Editing a nanobody against a YjbQ family protein

The target is a YjbQ family protein from Thermoprotei.

Target sequence: MKVLRIEEIRFLTYGPNKLFDITERATRLALGVAEGVLLLQAIGSTGALLLLPRNRGVLESYEHDLWDLVETLGWRHPGNAYAHLRSTLIGTTLALPIVGGEIPLNGAGIFFLENQPAMNRRRTVVAAVLTTSTL

Starting nanobody binder, numbered sequentially along the chain: EVQLVESGGGLVQPGGSLRLSCAASGFTISSDTMHWVRQAPGKGLEWIGRIDTGGTTSYAPSLKSLVTISRDNSKNTLYLQMNSLRAEDTATYYCVRVNKGYDTSFSYHWGQGTTVTVSS

In silico complex, binder last:
């Protein structure tokens, strides 16, 4: 298995507690790859990566539930501790198989969760495509 | 044309209460997420909270017990209720529409702002 390419998915966010659909930008990297793995890494410790249904009403509900999942106050390091802890608990990495040139998402989307209070925050997700194919 | 016009700012004593209004035109206020944001003199922007299309609200942790966001869809108007006002709440308050789904492209529409001064 070898690294075919490493790319950066760069975008603007606002937060806190807001989901951003990066499915198309991520899955585009699997085009022309018969089999392999797409590795996604959110850069930093205040954003997370997850798979969720691509339904607007469900996503709004999950934003509120994810906000409540980790208490915002009472941590030993106050301020934005909740943003770091929520991102750590959810995870900052996804490993997604590439089968037949596709990533089998079964209707899910690939989302970045902005946990930091921010307006126009610059975010980077690093994508590495690993393949067993030579062409 | 999208317009947002804030009102209700002014001078208030510490411990007082104030309700800010944001009259929207050019879109239906319940069809997009709406935010309140403030900027104290010489400081950066501070997110206060939001109301989502379904009417669910979320607030900055430090303000959660002091503010309430609501809307009146029949008047196409967003509100910010502020209680127990302190000198540190002195700021220009903006309502903000985010024209966005869940993709990575979005834009803001900002009101002109309304100034709140908390002073004894």
């Amino acid at each position: 298995m070898k690294v075919l390419r490493i790319e950066e998915i760069r975008f603007l966010t606002y937060g806190p507690n807001k989901l951003f659909d990066i499915t198309e930008r991520a899955t585009r990297l699997a085009l022309g790859v018969a089999e392999g793995v797409l590795l996604l890494q959110a850069i930093g410790s205040t954003g997370a990566l997850l798979l969720l249904p691509r339904n607007r009403g469900v996503l709004e509900s999950y934003e509120h539930d994810l906000w409540d999942l980790v208490e915002t106050l009472g941590w030993r390091h106050p301020g934005n501790a909740y943003a770091h802890l929520r991102s750590t608990l959810i995870g900052t990495t996804l490993a997604l198989p590439i089968v037949g040139g596709e990533i089998p998402l079964n209707g899910a989307g690939i989302f970045f969760l902005e946990n930091q209070p921010a307006m126009n925050r610059r975010r980077t997700v690093v994508a590495a495509v690993l393949t067993t194919s030579t062409l | 044309e999208v317009q947002l016009v804030e009102s209700g700012g002014g001078l208030v004593q510490p411990g007082g209460s104030l309700r800010l209004s944001c009259a929207a035109s050019g879109f239906t206020i319940s069809s997009d997420t709406m935010h309140w944001v403030r900027q104290a003199p010489g400081k950066g922007l501070e997110w206060i909270g939001r109301i989502d299309t379904g009417g669910t609200t979320s607030y900055a942790p430090s303000l959660k017990s002091l503010v309430t966001i609501s809307r009146d869809n029949s008047k196409n108007t967003l509100y910010l209720q502020m209680n127990s006002l302190r000198a540190e709440d002195t700021a220009t308050y903006y309502c903000v529409r985010v024209n966005k789904g869940y993709d990575t492209s979005f834009s803001y529409h900002w009101g002109q702002g309304t100034t709140v001064t908390v002073s004894s």

All structures and changes in binding described here are computed predictions, not measurements.

Trial 1. Problem: D103T+T104D swaps two neighbours in the binder's CDR3. How does it compare with the starting design, the first incumbent? Solution: It ranks worse. Binder Asp103 only grazes target Phe20 and Asp21, while Thr104 rests on target Phe11. The variant cannot be placed reliably on the target, and this trial cannot tell which edit is responsible.

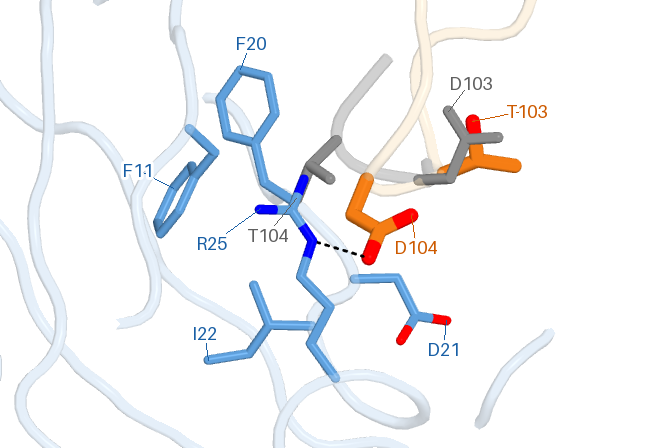
D103T+T104D near target Phe11, Phe20 and Asp21, with old side chains gray, new ones orange and target residues blue. Here and below, any dashes link polar atoms that lie close in one sampled model; a bond that most other predictions lack is treated as absent in the text.

Trial 2. Problem: What does D103P do in the same loop? Solution: It is predicted to be deleterious. Binder Asp103 has little contact to lose, yet proline leaves the binding mode uncertain. Its ring may restrict the backbone in a way that does not suit CDR3.

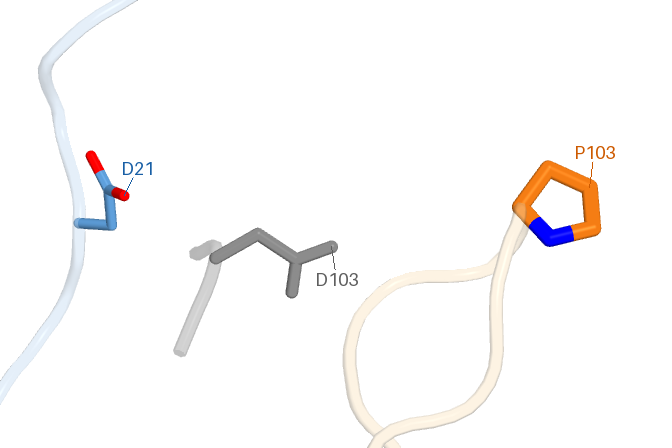
D103P beside target Asp21.

Trial 3. Problem: F106Y adds a hydroxyl to a CDR3 ring. How does it fare? Solution: The variant ranks worse. Binder Phe106 nestles against target Leu12, Thr13, Tyr14 and Phe20, whereas tyrosine yields no dependable complex. This largely nonpolar patch may offer the hydroxyl neither room nor a partner.

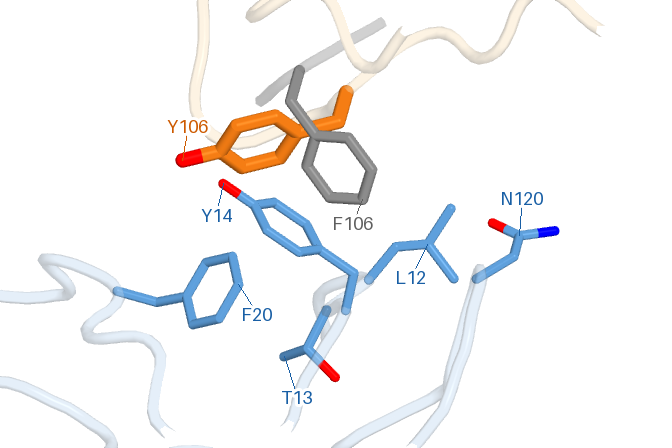
F106Y with target Leu12, Thr13, Tyr14 and Phe20.

Trial 4. Problem: What about the aliphatic alternative, F106L? Solution: This also ranks worse. No convincing arrangement replaces the packing of binder Phe106. Leucine is hydrophobic too, so the patch probably depends on the size and flatness of the phenyl ring.

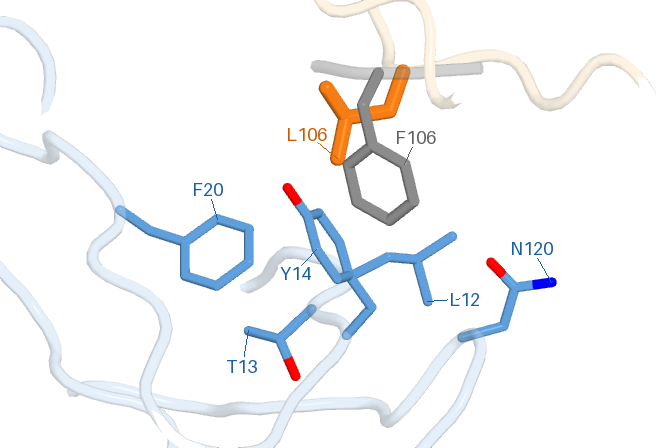
F106L with target Leu12, Thr13, Tyr14 and Phe20.

Trial 5. Problem: D103K reverses a charge in CDR3. What follows? Solution: The prediction is deleterious. Lysine might seem a good partner for target Asp21, which binder Asp103 brushes, but the variant has no well-defined placement. The contacts do not explain the loss.

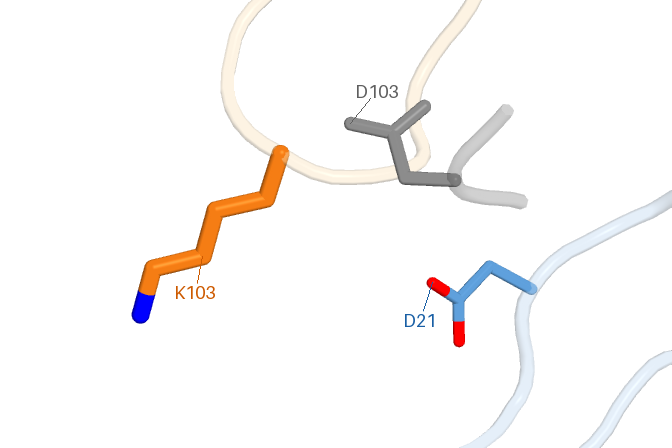
D103K beside target Asp21.

Trial 6. Problem: How does T104G, which removes a CDR3 side chain, rank? Solution: It ranks worse. Glycine has no side chain to lay against target Phe11 as binder Thr104 does, and the modelled complex becomes unreliable. Added loop flexibility may contribute.

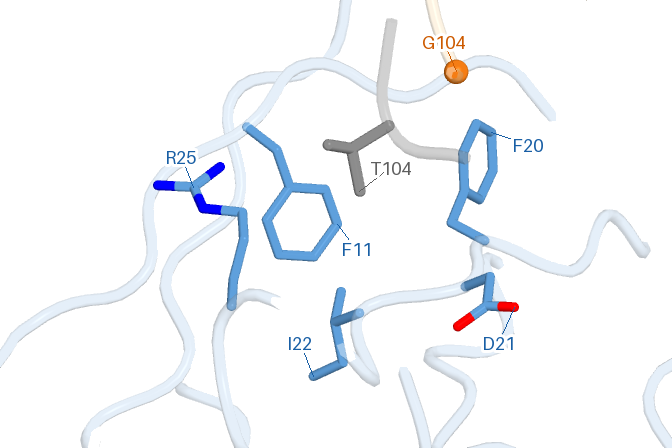
T104G near target Phe11, Phe20 and Asp21.

Trial 7. Problem: V98F enlarges a hydrophobic residue near the start of CDR3. What is the effect? Solution: The edit is predicted to be deleterious. Binder Val98 already lies against target Tyr14, and with phenylalanine no clear binding mode emerges. Crowding is a plausible cause.

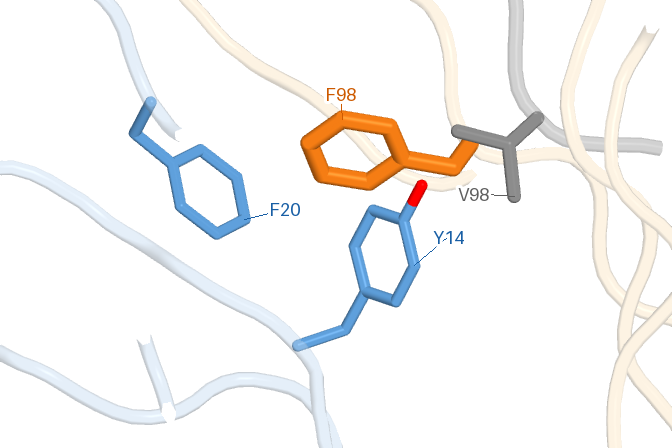
V98F with target Tyr14 and Phe20.

Trial 8. Problem: How does T53I+S58Y in CDR2 compare with the incumbent? Solution: It ranks better, and both edits are carried forward. Binder Ser58 scarcely reaches target His64, but Tyr58 hydrogen-bonds to that residue's backbone and packs against target Trp67. Binder Ile53 gives up threonine's hydrogen bond to target Glu60 and only skims Arg56. Elsewhere, binder Tyr108 gains a hydrogen bond to the backbone of target Met119, while binder Asp52 loses one to target His64. Tyrosine's reach may matter, but neither edit is tested alone.

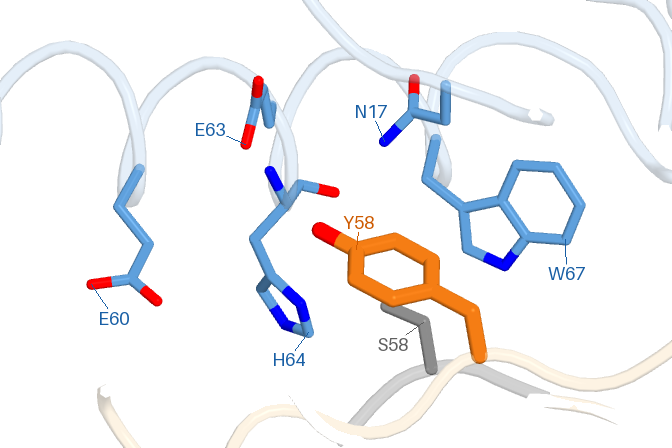
S58Y with target Asn17, His64 and Trp67.

Trial 9. Problem: R50K exchanges one positive CDR2 residue for another. What happens? Solution: The design ranks far worse. Binder Arg50 hydrogen-bonds to the backbone of target Pro16 and Asn17, and the lysine variant has no trustworthy fit. Arginine's broad guanidinium group can probably bridge these sites in a way that a single amine cannot.

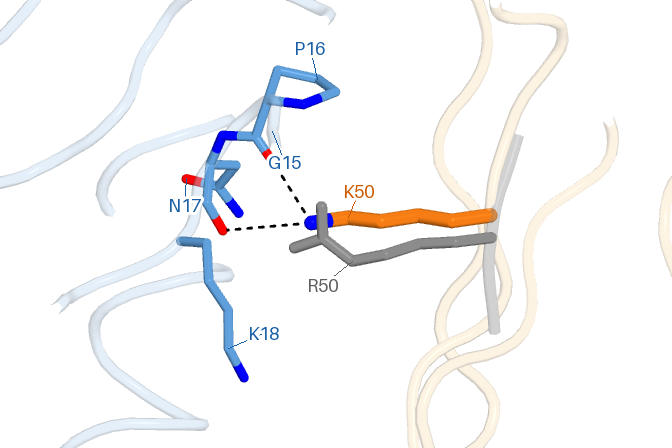
R50K with target Gly15, Pro16, Asn17 and Lys18.

Trial 10. Problem: What comes of T104Q, a longer polar side chain in CDR3? Solution: It is predicted to be deleterious. Binder Thr104 touches target Phe11, but Gln104 finds no lasting partner. Binder Tyr58 and Tyr108 also lose their hydrogen bonds to the target backbone, and new contacts from binder Thr33 and Arg50 to target Tyr14 apparently do not compensate.

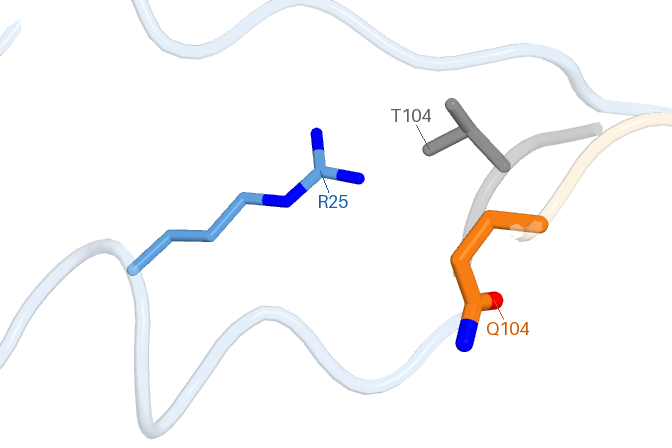
T104Q with target Arg25.

Trial 11. Problem: How does T104D fare as a single edit? Solution: It ranks worse. Binder Asp104 lets go of target Phe11, and binder Thr56 and Tyr58 lose interactions with target His64. Together with glycine and glutamine, this suggests that threonine's compact, methyl-bearing branch suits the aromatic surface.

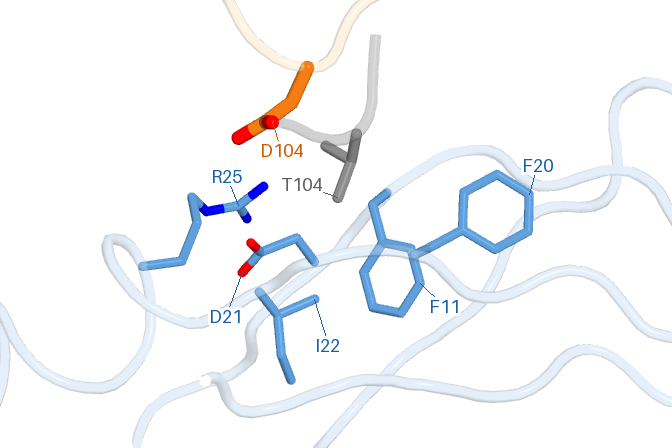
T104D near target Phe11, Phe20 and Arg25.

Trial 12. Problem: T56Y puts another aromatic ring into CDR2. What is predicted? Solution: The edit is predicted to be beneficial and joins the incumbent. Binder Thr56 meets target His64, whereas Tyr56 also covers Glu60 and Ser61. The broader ring probably helps by lying along more of this target helix.

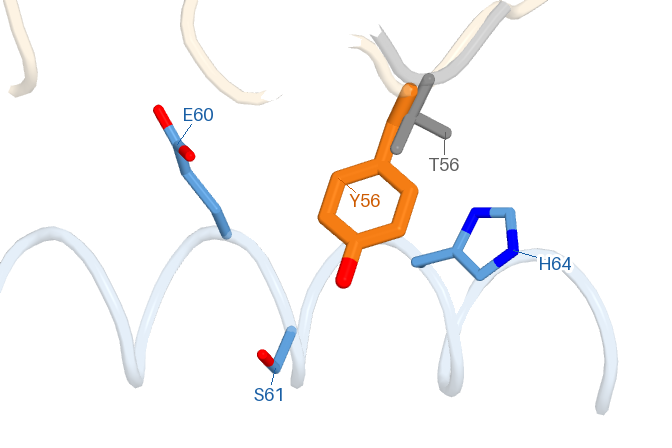
T56Y with target Glu60, Ser61 and His64.

Trial 13. Problem: Where does H35Y, in CDR1, rank? Solution: It ranks about the same and is not kept. Binder Tyr35 preserves histidine's packing against target Tyr14 and adds a hydrogen bond to the backbone of target Gly15. Losses elsewhere may offset this, as binder Tyr58 leaves target Asn17 and binder Pro61 leaves target Tyr82.

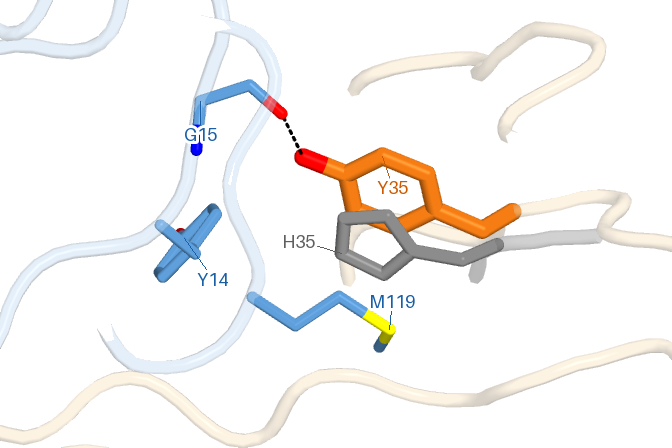
H35Y with target Tyr14, Gly15 and Met119.

Trial 14. Problem: Y56T+Y58L makes two CDR2 side chains smaller. What is the result? Solution: The pair ranks worse. Binder Thr56 again reaches only target His64. Binder Leu58 packs against target His64 and Trp67, but lacks tyrosine's hydrogen bond and its contact with target Asn17. Trial 12 suggests that the reversion at position 56 contributes, while leucine's share is unresolved.

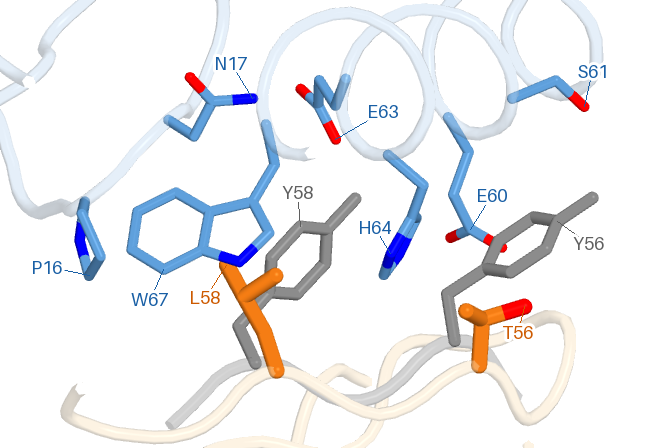
Y56T+Y58L with target Asn17, Glu60, His64 and Trp67.

Trial 15. Problem: What does D52S do in CDR2? Solution: It ranks better and becomes the incumbent. Binder Asp52 sits near target Glu63, which is also negative, whereas Ser52 hydrogen-bonds to target Glu60. Trading repulsion for a neutral donor likely suits this acidic helix. Binder Ile53 also settles against target Arg56, and the backbone of binder Gly101 bonds to target Lys18.

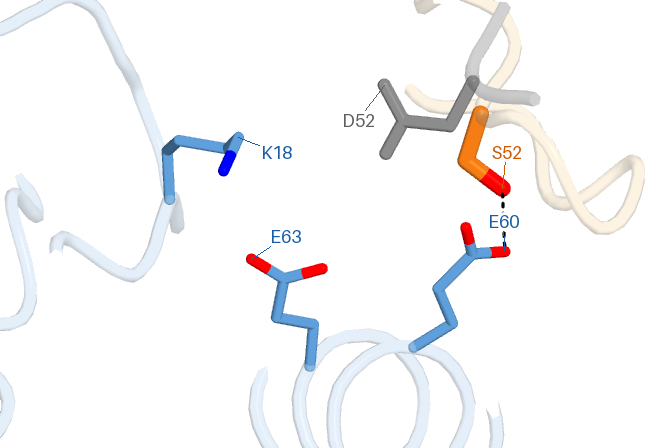
D52S with target Lys18, Glu60 and Glu63.

Trial 16. Problem: Y102H places a smaller ring in CDR3. How does it compare? Solution: It is predicted to be beneficial and is kept. Binder Tyr102 packs against target Lys18, Leu19, Arg56, Leu59 and Glu63 and hydrogen-bonds to Asp21, Glu60 and Glu63, yet His102 makes no persistent contact. Elsewhere, binder His35 gains packing with target Met119, binder Arg50 with target Tyr14, and binder Tyr56 forms a hydrogen bond to target Ser61. The rest of the binder may seat better, but the contacts alone do not explain the gain.

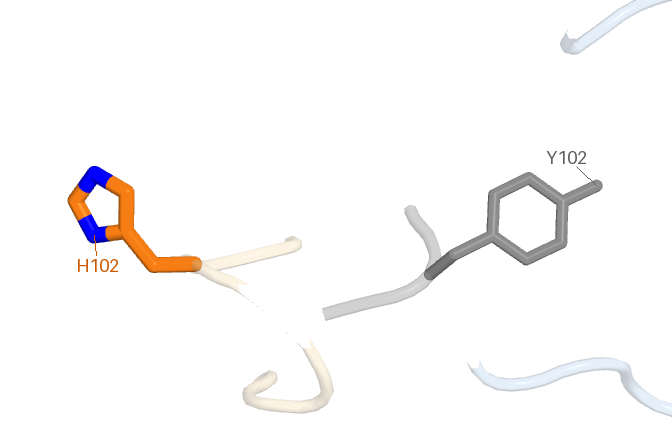
Y102H, with no target residue close enough to be drawn.

Trial 17. Problem: How does Y56M, a flexible hydrophobic side chain in CDR2, fare? Solution: It ranks far worse. Binder Tyr56 spans target Glu60, Ser61 and His64 and hydrogen-bonds to Ser61, while methionine gives no credible complex. Since threonine also trails tyrosine here, the helix seems to favor a flat ring with a polar tip.

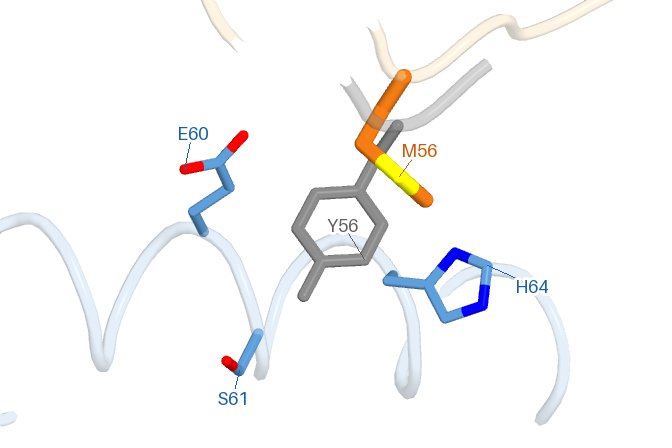
Y56M with target Glu60, Ser61 and His64.

Trial 18. Problem: G54T+D103N edits CDR2 and CDR3 together. What is the effect? Solution: The combination is predicted to be deleterious. Binder Gly54 hydrogen-bonds through its backbone to target Glu60, and Thr54 both bonds to and packs against that residue. Binder Asn103 removes a negative charge near target Glu24 and only brushes Asp21 and Glu24. These contacts do not account for the loss, and neither edit can be singled out.

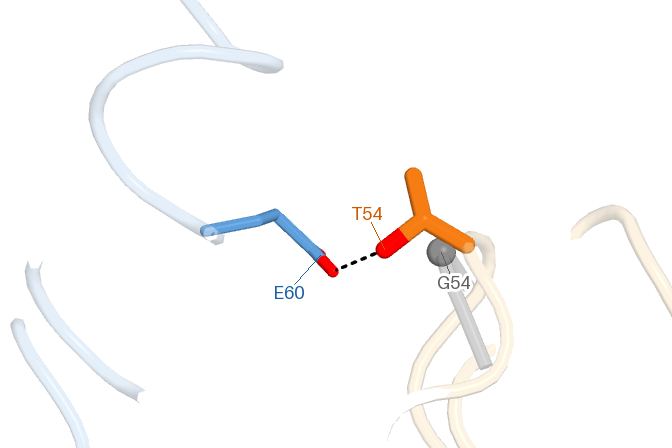
G54T beside target Glu60.

The best design overall carries D52S+T53I+T56Y+S58Y+Y102H. It ranks far better than the start, and its interface is predicted with confidence.

Final sequence: EVQLVESGGGLVQPGGSLRLSCAASGFTISSDTMHWVRQAPGKGLEWIGRISIGGYTYYAPSLKSLVTISRDNSKNTLYLQMNSLRAEDTATYYCVRVNKGHDTSFSYHWGQGTTVTVSS

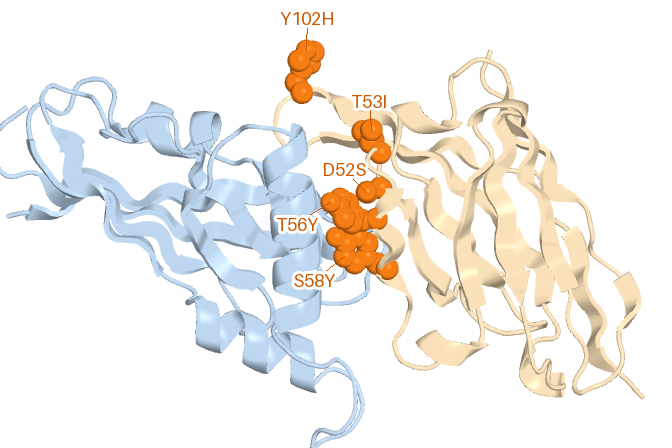
The whole final complex, with the target pale blue, the binder pale orange and side chains that differ from the start as orange spheres.

Along the target helix bearing Glu60, Ser61, Glu63, His64 and Trp67, the predictions favor a small, neutral hydrogen-bond donor at binder position 52 and tyrosines at 56 and 58, although Tyr58 is tested only in paired edits. They strongly favor arginine over lysine at binder position 50, facing the backbone of target Pro16 and Asn17.

On the target's aromatic patch of Phe11, Tyr14 and Phe20, they favor closely fitted binder side chains: a small hydrophobic Val98, a branched Thr104 and the plain ring of Phe106. Binder His35, Val37, Trp47 and Tyr108 also surround target Met119, though this region is little tested.

The predictions argue against an acid at binder position 52, nonaromatic residues at 56, extra bulk at 98 and the replacements tried at 104 and 106. They also prefer histidine to tyrosine at 102 and favor keeping Asp103, two choices that direct contacts alone would not suggest.